Target, a putative bacterial endonuclease, shown here perhaps as a single domain: MEKYYVYLLVSLMDNSWYIGYTSNLDERIIQHNSGRTITTSKKMPWEILYYEVSFTKQDAIAREKYLKSGMGRRYLKNRLKNQLDF
Starting binder, a nanobody (VHH): QVQLVEYGGGSVQAGGYLRLSCVASGSISSFTALGWYRQAPGKERELVASIMSNGKTNYADSVKGRFTISRDNAKNTVYLQMNSLKPEDTAVYYCAAFTLGPDRQRYWGQGTQVTVSS

This is the structural model for those sequences.
Amino acid sequence: MEKYYVYLLVSLMDNSWYIGYTSNLDERIIQHNSGRTITTSKKMPWEILYYEVSFTKQDAIAREKYLKSGMGRRYLKNRLKNQLDF
Amino acid sequence: QVQLVEYGGGSVQAGGYLRLSCVASGSISSFTALGWYRQAPGKERELVASIMSNGKTNYADSVKGRFTISRDNAKNTVYLQMNSLKPEDTAVYYCAAFTLGPDRQRYWGQGTQVTVSS
């Protein structure tokens, strides 16, 4: 059964967030830290803060959309409060 | 286990320059990112310069054009050349190394003081 990861990266330069989904988390983190992605290249390095696993692509896409919303952001801030206080 | 040690801190007048070195006890080529952080009294620690394993660099806006990060893998050393120093650059400077994988390994130096007087 294929796994799909919905993940949250934080920029070590300015603490901004990037949320995405992928079937290969390790490769995707490397890609964002390679400078080849326009939206993330100016704010490298990027560090993983959180990820979830879905077993269908459709559920991962729906979850990514939710986490990018204002309510999803509030959910993540509450869930990750002990990490974000660094 | 990797240890990082910073050298080159000190006091300098505004407009001056300093070069910081960070020597690692092991190979720095295994880290995805190396960087220099600074922390002034009463402020949060901030990343001022980073260098990726592929050589790409990023700088905080406050130091862009004045600071240059570089690395020498053969000497397991990362450098920060600081030019045109300003009093607001006064801080403890820390070397850091990151794997940036899902395991989130971070390594820190003990820090070196940089003081810029007007």

Residues are numbered sequentially along each chain as shown, not by an antibody scheme. Every pose, contact and change in binding described here is computed; nothing has been measured at the bench.

The site on the target combines a greasy patch with charged and polar edges. Leu12, Met13 and Pro45 form a nonpolar area, with Met44 beside it. Glu47 and Ile48 lie on a strand, Leu25, Asp26 and Ile29 on a helix, and the stretch from Ser41 to Lys43 offers backbone for hydrogen bonds. In the starting model, the binder's Ala33 (CDR1), Leu47 (framework), Ser50 and Met52 (CDR2) and Leu100 (CDR3) all touch target Pro45. Binder Asn54 and Asn58 hydrogen-bond to target backbone, Phe98 covers Leu12, Pro102 meets Asp26 and Ile29, and Arg104 and Arg106 form salt bridges with Glu47.

Each variant below is built on the best design so far, and replaces it only if it is predicted to bind better.

Judged against the starting design, the p.Tyr59Trp + p.Leu100Met variant's hold on the target is predicted to be much looser. Tyr59, in CDR2, only grazes target Met13, while Leu100, in CDR3, rests against Pro45 and Glu47. With both swaps the model finds no arrangement it trusts, so the new contacts can't be read. Methionine is longer and more flexible than leucine, which may suit this spot less, but the two swaps aren't separated.

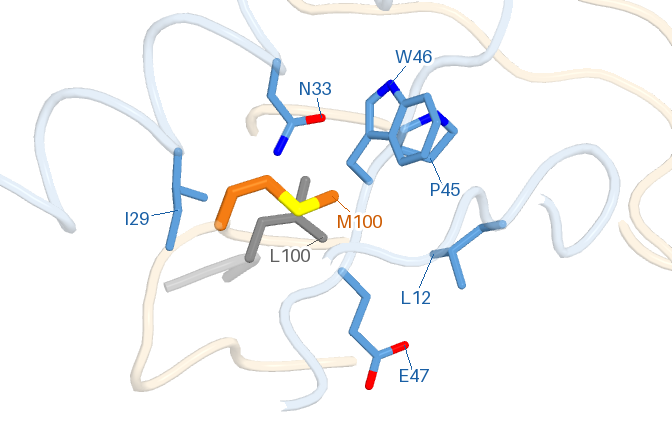
Close-up of p.Leu100Met, with the old side chain in gray, the new one in orange and target residues including Pro45, Glu47 and Leu12 in blue. The close-ups each come from a single predicted structure, whose polar contacts are dashed; some don't hold up in repeat predictions, and the text doesn't count them.

The p.Ala33Arg + p.Gly101Val + p.Arg104Leu change seems to hurt, with a large predicted loss. Ala33 (CDR1) sits on target Pro45, Gly101 (CDR3) skims Ile29 and Ile48, and Arg104 (CDR3) pairs with Glu47 and hydrogen-bonds to the backbone of Ile48. The variant has no dependable pose. A long, charged arginine against Pro45 is a plausible problem, though any of the three could be responsible.

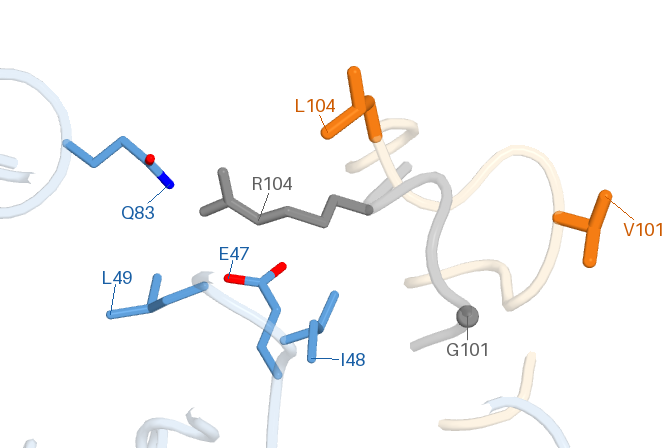
Close-up of p.Arg104Leu and p.Gly101Val, laid onto the earlier design's pose, near target Glu47, Ile48, Leu49 and Gln83.

Applied to the best design so far, p.Ser50Asn + p.Leu100Tyr strongly disfavors binding in the model. Both starting side chains touch target Pro45, and Leu100 also touches Glu47. The predicted complex is too uncertain to show what replaces those contacts. Tyrosine is larger than leucine and carries a hydroxyl, so it may fit poorly here; the asparagine could equally be at fault.

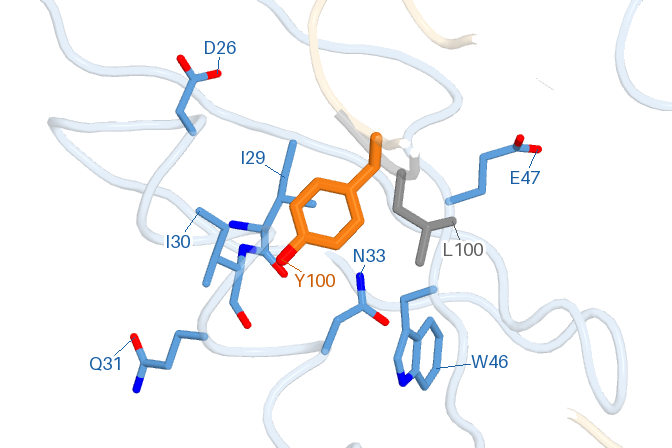
Close-up of p.Leu100Tyr, laid onto the earlier design's pose, near target Glu47, Trp46, Asn33 and Ile29.

p.Phe98Tyr + p.Leu100Ile — predicted call: much worse. Phe98 (CDR3) lies on target Leu12, and Leu100 on Pro45 and Glu47. These are mild swaps on paper, yet the model loses confidence in the whole pose. Isoleucine matches leucine in size but branches differently, so side-chain shape may matter at 100. The pair can't be untangled.

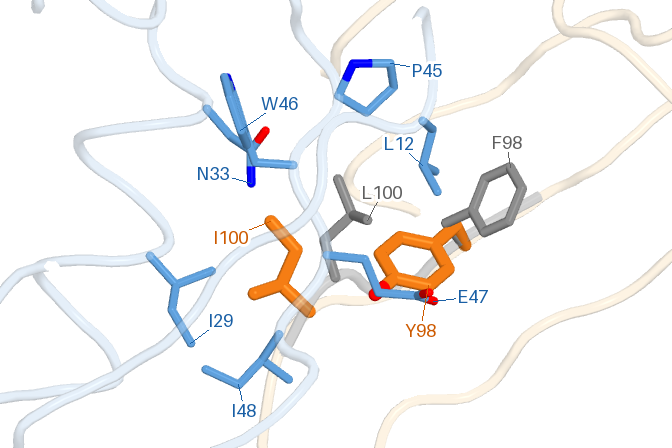
Close-up of p.Leu100Ile and p.Phe98Tyr, laid onto the earlier design's pose, near target Leu12, Pro45 and Glu47.

Judged against the best design so far, the p.Ser50Asp + p.Phe98Pro + p.Pro102Val variant's hold on the target is expected to be far looser. The swaps alter the residues facing target Pro45 (from 50), Leu12 (from 98), and Asp26 and Ile29 (from 102). No reliable pose emerges. Proline lacks the aromatic ring that covers Leu12, one likely cost among three changes made together.

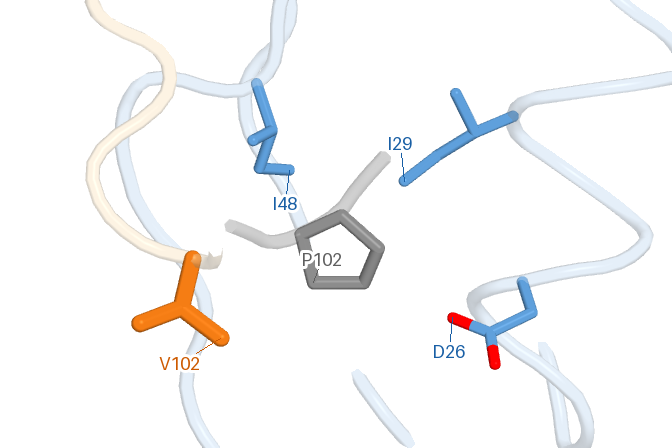
Close-up of p.Pro102Val, laid onto the earlier design's pose, near target Asp26, Ile29 and Ile48.

The p.Ser50Thr + p.Pro102Ile + p.Asp103Ser change seems to help, by prediction. Thr50 stays on target Pro45. Ile102 now touches Leu25, Asp26 and Tyr51, and its backbone hydrogen-bonds to Asp26, where Pro102 had touched Asp26 and Ile29. Residue 103 has no lasting target contact before or after. Isoleucine's larger nonpolar side chain probably suits Leu25 and Tyr51, but the gain belongs to the set. All three swaps carry forward.

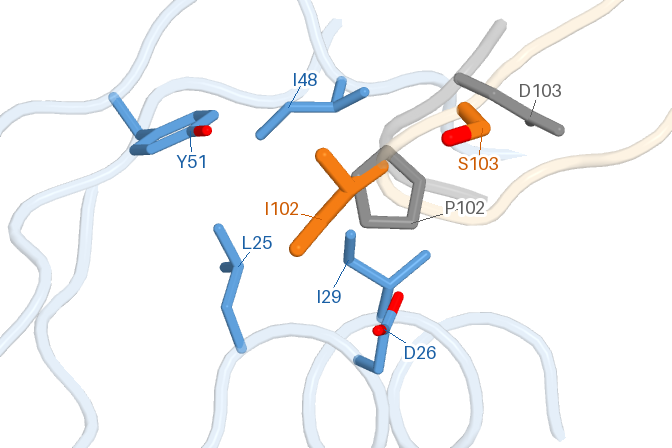
Close-up of p.Pro102Ile and p.Asp103Ser near target Leu25, Asp26, Ile29, Ile48 and Tyr51.

Applied to the best design so far, p.Thr50Ser + p.Met52Gln + p.Ile102Pro strongly disfavors binding, the model suggests. Two of these restore starting residues. Ser50 still meets target Pro45, but Gln52 exchanges Met52's contact with Pro45 for a hydrogen bond to the backbone of Asn33. Pro102 loses Tyr51 and the backbone hydrogen bond to Asp26. Elsewhere, Asn54 and Asn58 lose contacts too. Polar glutamine is probably a poorer partner for Pro45, but it isn't tested alone.

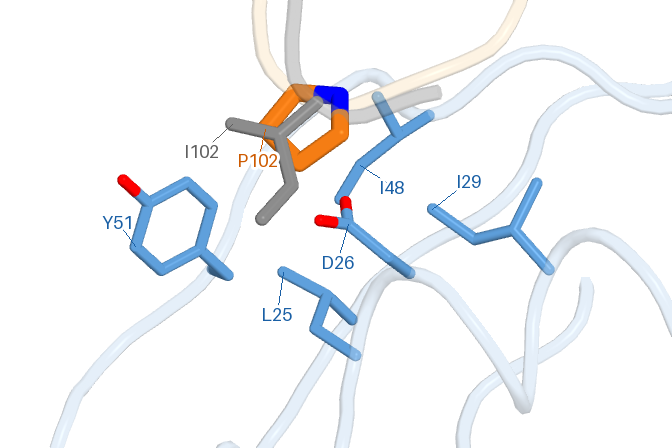
Close-up of p.Ile102Pro near target Leu25, Asp26, Ile29, Ile48 and Tyr51.

p.Thr99Leu + p.Arg106Lys — predicted call: better. Residue 99 (CDR3) has no steady target contact either way. Lys106 keeps the salt bridge with target Glu47, as expected of another positive side chain, though Arg106's contact with Phe86 goes. Binder Thr32 picks up Asn33, while Leu47 lets go of Pro45. This mixed tally doesn't explain the improvement. Both swaps join the best design so far.

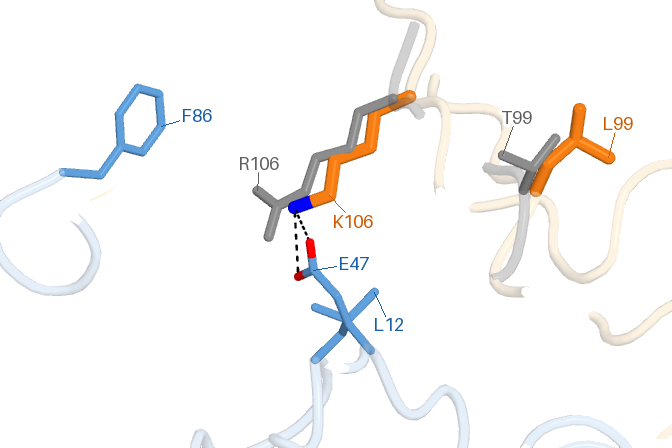
Close-up of p.Arg106Lys and p.Thr99Leu near target Leu12, Glu47 and Phe86.

Judged against the best design so far, the p.Thr50Asn + p.Tyr59Leu variant's hold on the target is predicted to be much looser. Thr50 touches target Met13 and Pro45; Asn50 gives up both for a hydrogen bond to the backbone of Met44. Position 59 only grazes Met13 throughout. Leu100 gains Pro45, but Leu47 loses Leu12. Asparagine's polarity may be a poor match for this greasy patch, though Leu59 can't be cleared.

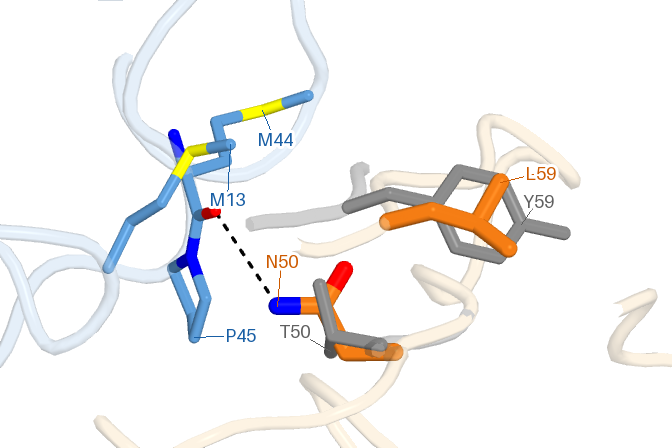
Close-up of p.Thr50Asn and p.Tyr59Leu near target Met13, Met44 and Pro45.

The p.Asn54Thr + p.Asn58Trp change seems to hurt, with a large computed drop. Asn54 hydrogen-bonds to the backbone of target Ser34, and Thr54 has no steady partner. Asn58 hydrogen-bonds to the backbone of Met44, while Trp58 lies against Met13 instead. The bulky ring probably doesn't make up for the polar contacts lost, but the two effects are mixed.

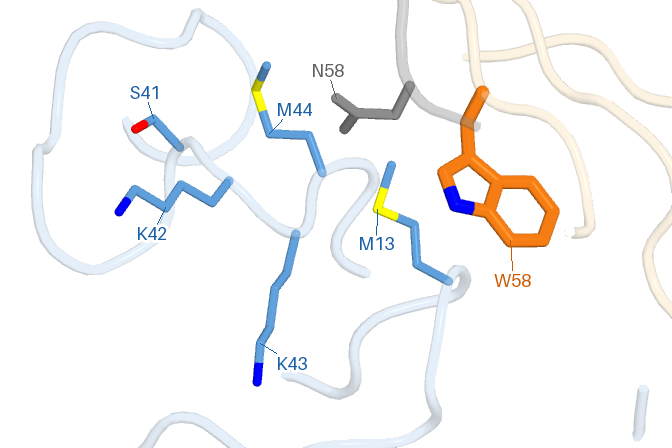
Close-up of p.Asn58Trp near target Met13, Ser41, Lys42, Lys43 and Met44.

Applied to the best design so far, p.Thr32Ser + p.Leu100Val + p.Arg104Tyr is predicted to disfavor binding strongly. Thr32 touches target Asn33, Leu100 touches Glu47, and Arg104 holds Glu47 and the backbone of Ile48. The variant's pose is too unsure to interpret. Valine is shorter than leucine and may fill less of the space at 100, but nothing here isolates it.

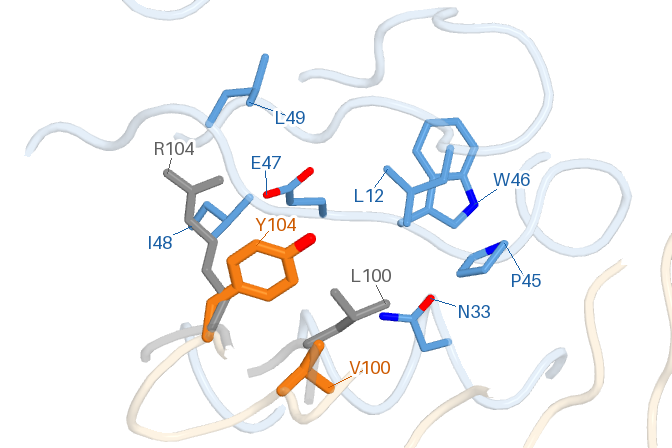
Close-up of p.Arg104Tyr and p.Leu100Val, laid onto the earlier design's pose, near target Pro45, Glu47 and Ile48.

p.Leu100Lys + p.Arg104Ala — predicted call: much worse. Lys100 forms a salt bridge with target Glu47 and touches Phe86, while Ala104 loses Arg104's hold on Glu47 and Ile48 and ends up near Asp14. The binder as a whole settles differently on the target. So moving the positive charge from 104 to 100 doesn't preserve the interface, perhaps because small alanine leaves a gap.

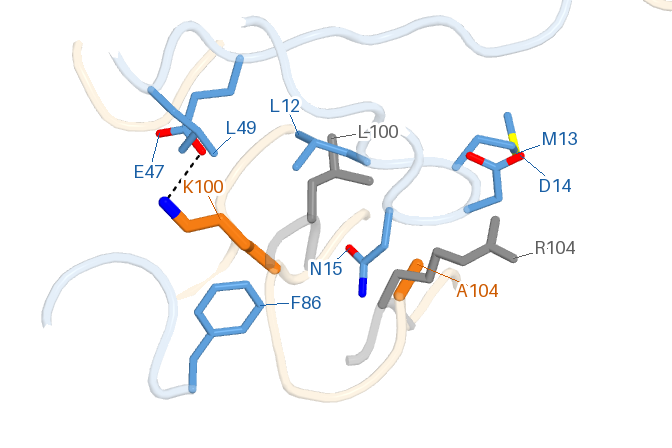
Close-up of p.Leu100Lys and p.Arg104Ala, with the old binder laid onto the new pose, near target Asp14, Glu47 and Phe86.

Judged against the best design so far, the p.Asn58Phe + p.Leu100Phe variant's hold on the target is modelled as far looser. Asn58 hydrogen-bonds to the backbone of target Met44 and Leu100 rests on Glu47; the model offers no trustworthy replacement for either. Phenylalanine has no polar group to restore the hydrogen bond at 58, a likely cost, though the swap at 100 may contribute as well.

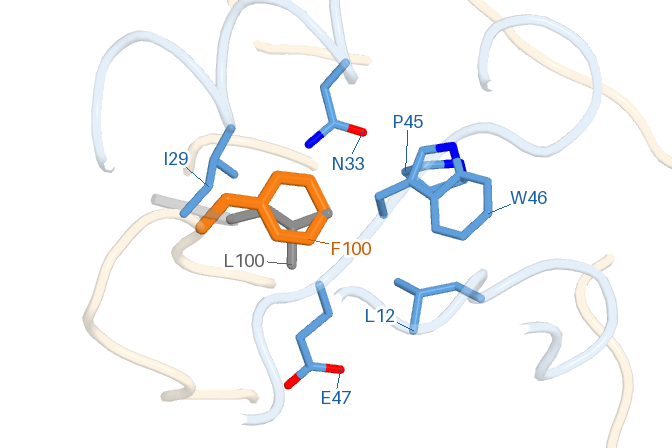
Close-up of p.Leu100Phe near target Leu12, Ile29, Asn33, Pro45, Trp46 and Glu47.

The p.Asn54Gly + p.Arg104Ile change seems to help, according to the model. On paper it costs a good deal: Gly54 drops the hydrogen bond to the backbone of target Ser34, and Ile104 gives up the salt bridge with Glu47 and the hydrogen bond to the backbone of Ile48. In return Ile104 touches both Glu47 and Ile48, and Leu47 regains Pro45. Nonpolar isoleucine plausibly suits Ile48, but the contacts don't settle which swap matters. Both are kept.

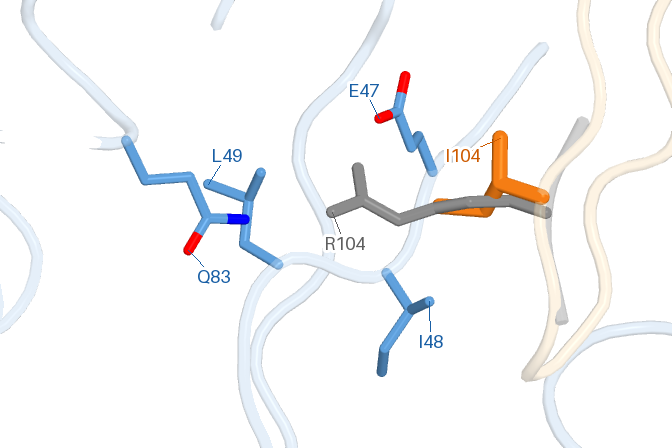
Close-up of p.Arg104Ile near target Glu47, Ile48, Leu49 and Gln83.

Applied to the best design so far, p.Phe98Tyr + p.Gly101Met strongly disfavors binding in the prediction. Tyr98 still covers target Leu12, and Met101 adds contacts with Asp26 and Ile30. Ile102 even gains Tyr51 and a backbone hydrogen bond to Asp26. Against that, Leu47 loses Pro45 and Asn58 loses the backbone of Lys42. The contacts don't account for so large a drop.

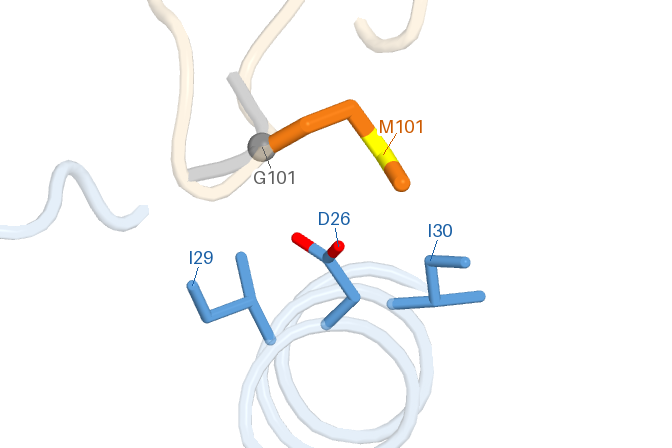
Close-up of p.Gly101Met near target Asp26, Ile29 and Ile30.

p.Thr32Leu + p.Asn58Asp — predicted call: much worse. Thr32 touches target Asn33, and Asn58 hydrogen-bonds to the backbone of Lys42 and Met44. With the swaps, no pose holds up. A negative charge near Lys42 might look attractive, yet it brings no predicted benefit here; aspartate lacks asparagine's amide, which may be what counts. Leu32 remains a possible cause.

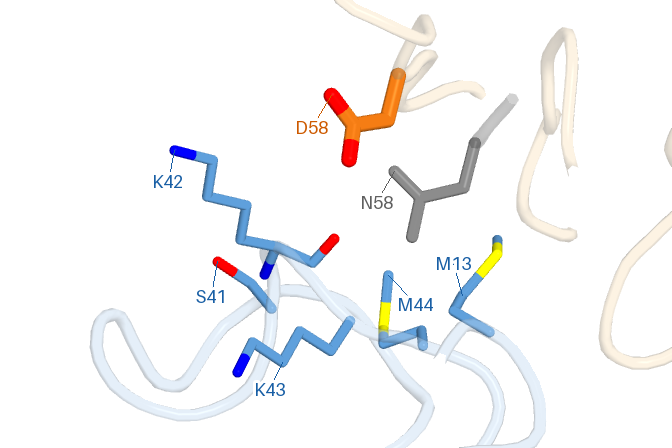
Close-up of p.Asn58Asp near target Met13, Ser41, Lys42, Lys43 and Met44.

Judged against the best design so far, the p.Met52Ser + p.Ile104Lys variant's hold on the target is predicted to be looser, though not drastically. Ser52 keeps target Met44 but loses Asn33 and Pro45, as expected of a much smaller side chain. Lys104 forms a salt bridge with Glu47 and a hydrogen bond to the backbone of Ile48, but no longer covers Ile48's side chain. These added polar contacts don't rescue the pair.

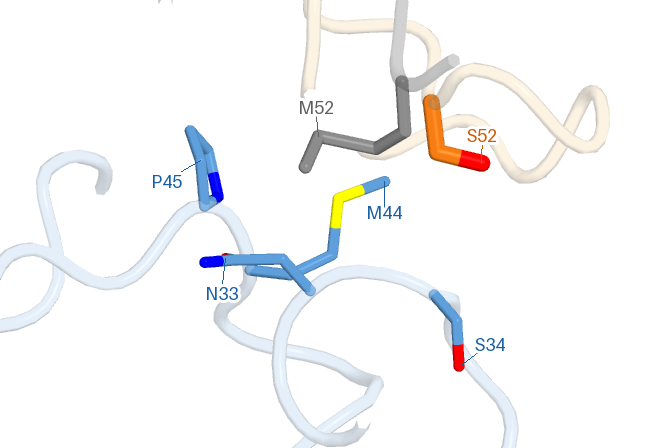
Close-up of p.Met52Ser near target Asn33, Ser34, Met44 and Pro45.

The p.Leu100Met + p.Ile102His change seems to hurt, and the predicted loss is large. Leu100 rests on target Glu47, and Ile102 on Leu25 and Asp26. What the new side chains do is unclear, since the pose is not reliable. Histidine is more polar than isoleucine and probably a weaker match for Leu25, but Met100 changes at the same time.

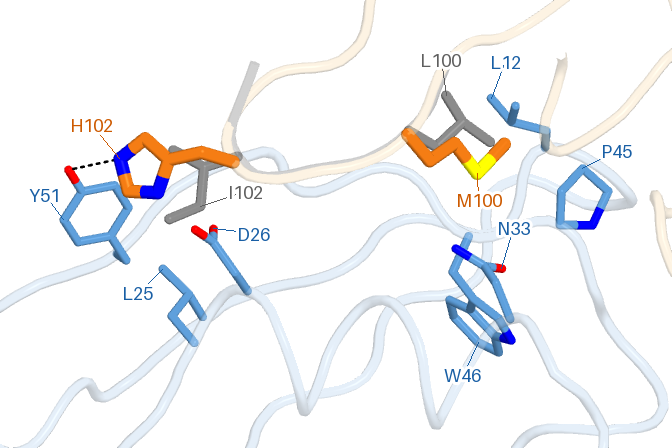
Close-up of p.Ile102His and p.Leu100Met near target Leu25, Asp26, Pro45 and Tyr51.

Applied to the best design so far, p.Leu100Asp + p.Gly101Leu is expected to disfavor binding strongly. Leu100 touches target Glu47, and Gly101 barely reaches Ile29 and Ile48. Once more the model can't place the binder with confidence. Aspartate would bring a negative charge close to negative Glu47, a likely source of repulsion; the leucine at 101 may add to the trouble.

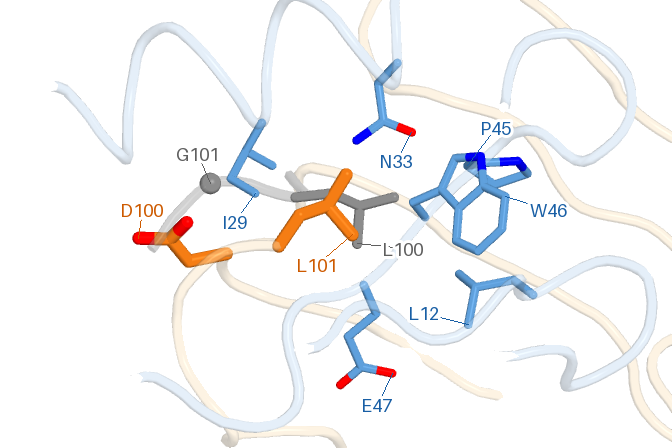
Close-up of p.Gly101Leu and p.Leu100Asp near target Ile29, Pro45, Trp46 and Glu47.

The best design overall is therefore the p.Asn54Gly + p.Arg104Ile variant, which also carries p.Ser50Thr, p.Thr99Leu, p.Pro102Ile, p.Asp103Ser and p.Arg106Lys. It is predicted to bind far better than the starting design, with a confident modelled interface: QVQLVEYGGGSVQAGGYLRLSCVASGSISSFTALGWYRQAPGKERELVATIMSGGKTNYADSVKGRFTISRDNAKNTVYLQMNSLKPEDTAVYYCAAFLLGISIQKYWGQGTQVTVSS

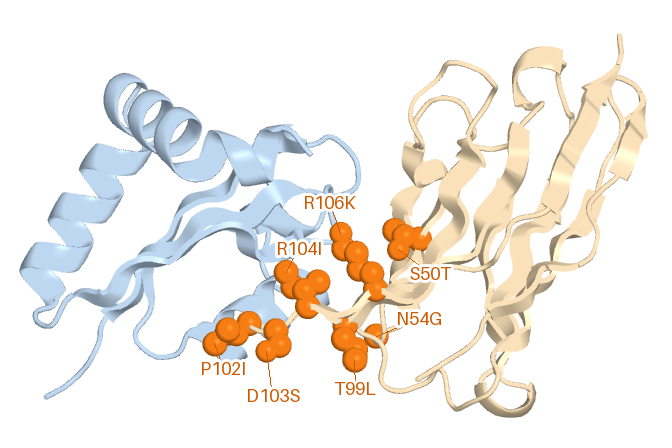
The whole final complex, with the target in pale blue, the binder in pale orange and the side chains that differ from the start as orange spheres.

For this target, the predictions favor a nonpolar core around Pro45, built from binder Ala33, Leu47, Thr50 and Met52, with Phe98 covering Leu12. Position 50 seems to want something small: threonine sits in the best design, while variants with asparagine or aspartate do much worse. Leu100 looks least replaceable, since every variant that changes it is predicted to be far worse, whether the newcomer is smaller, larger or charged. Each of those variants carries another swap, though, so the case is strong but not clean.

At 102, isoleucine against Leu25 and Asp26 is favored over the proline, valine and histidine variants. At 104, isoleucine appears in the best design, but leucine, tyrosine, alanine and lysine all come with losses in mixed variants, so "nonpolar" alone is too loose a rule. A positive residue at 106 keeps the salt bridge with Glu47, and asparagine at 58 is worth keeping for its hydrogen bonds to the backbone of Lys42 and Met44.

The predictions advise against bulk at Gly101, negative charge at 50, 58 or 100, and changes to Phe98. They also warn against counting contacts: some variants gain hydrogen bonds or salt bridges and still fall behind, and the best design gives up several.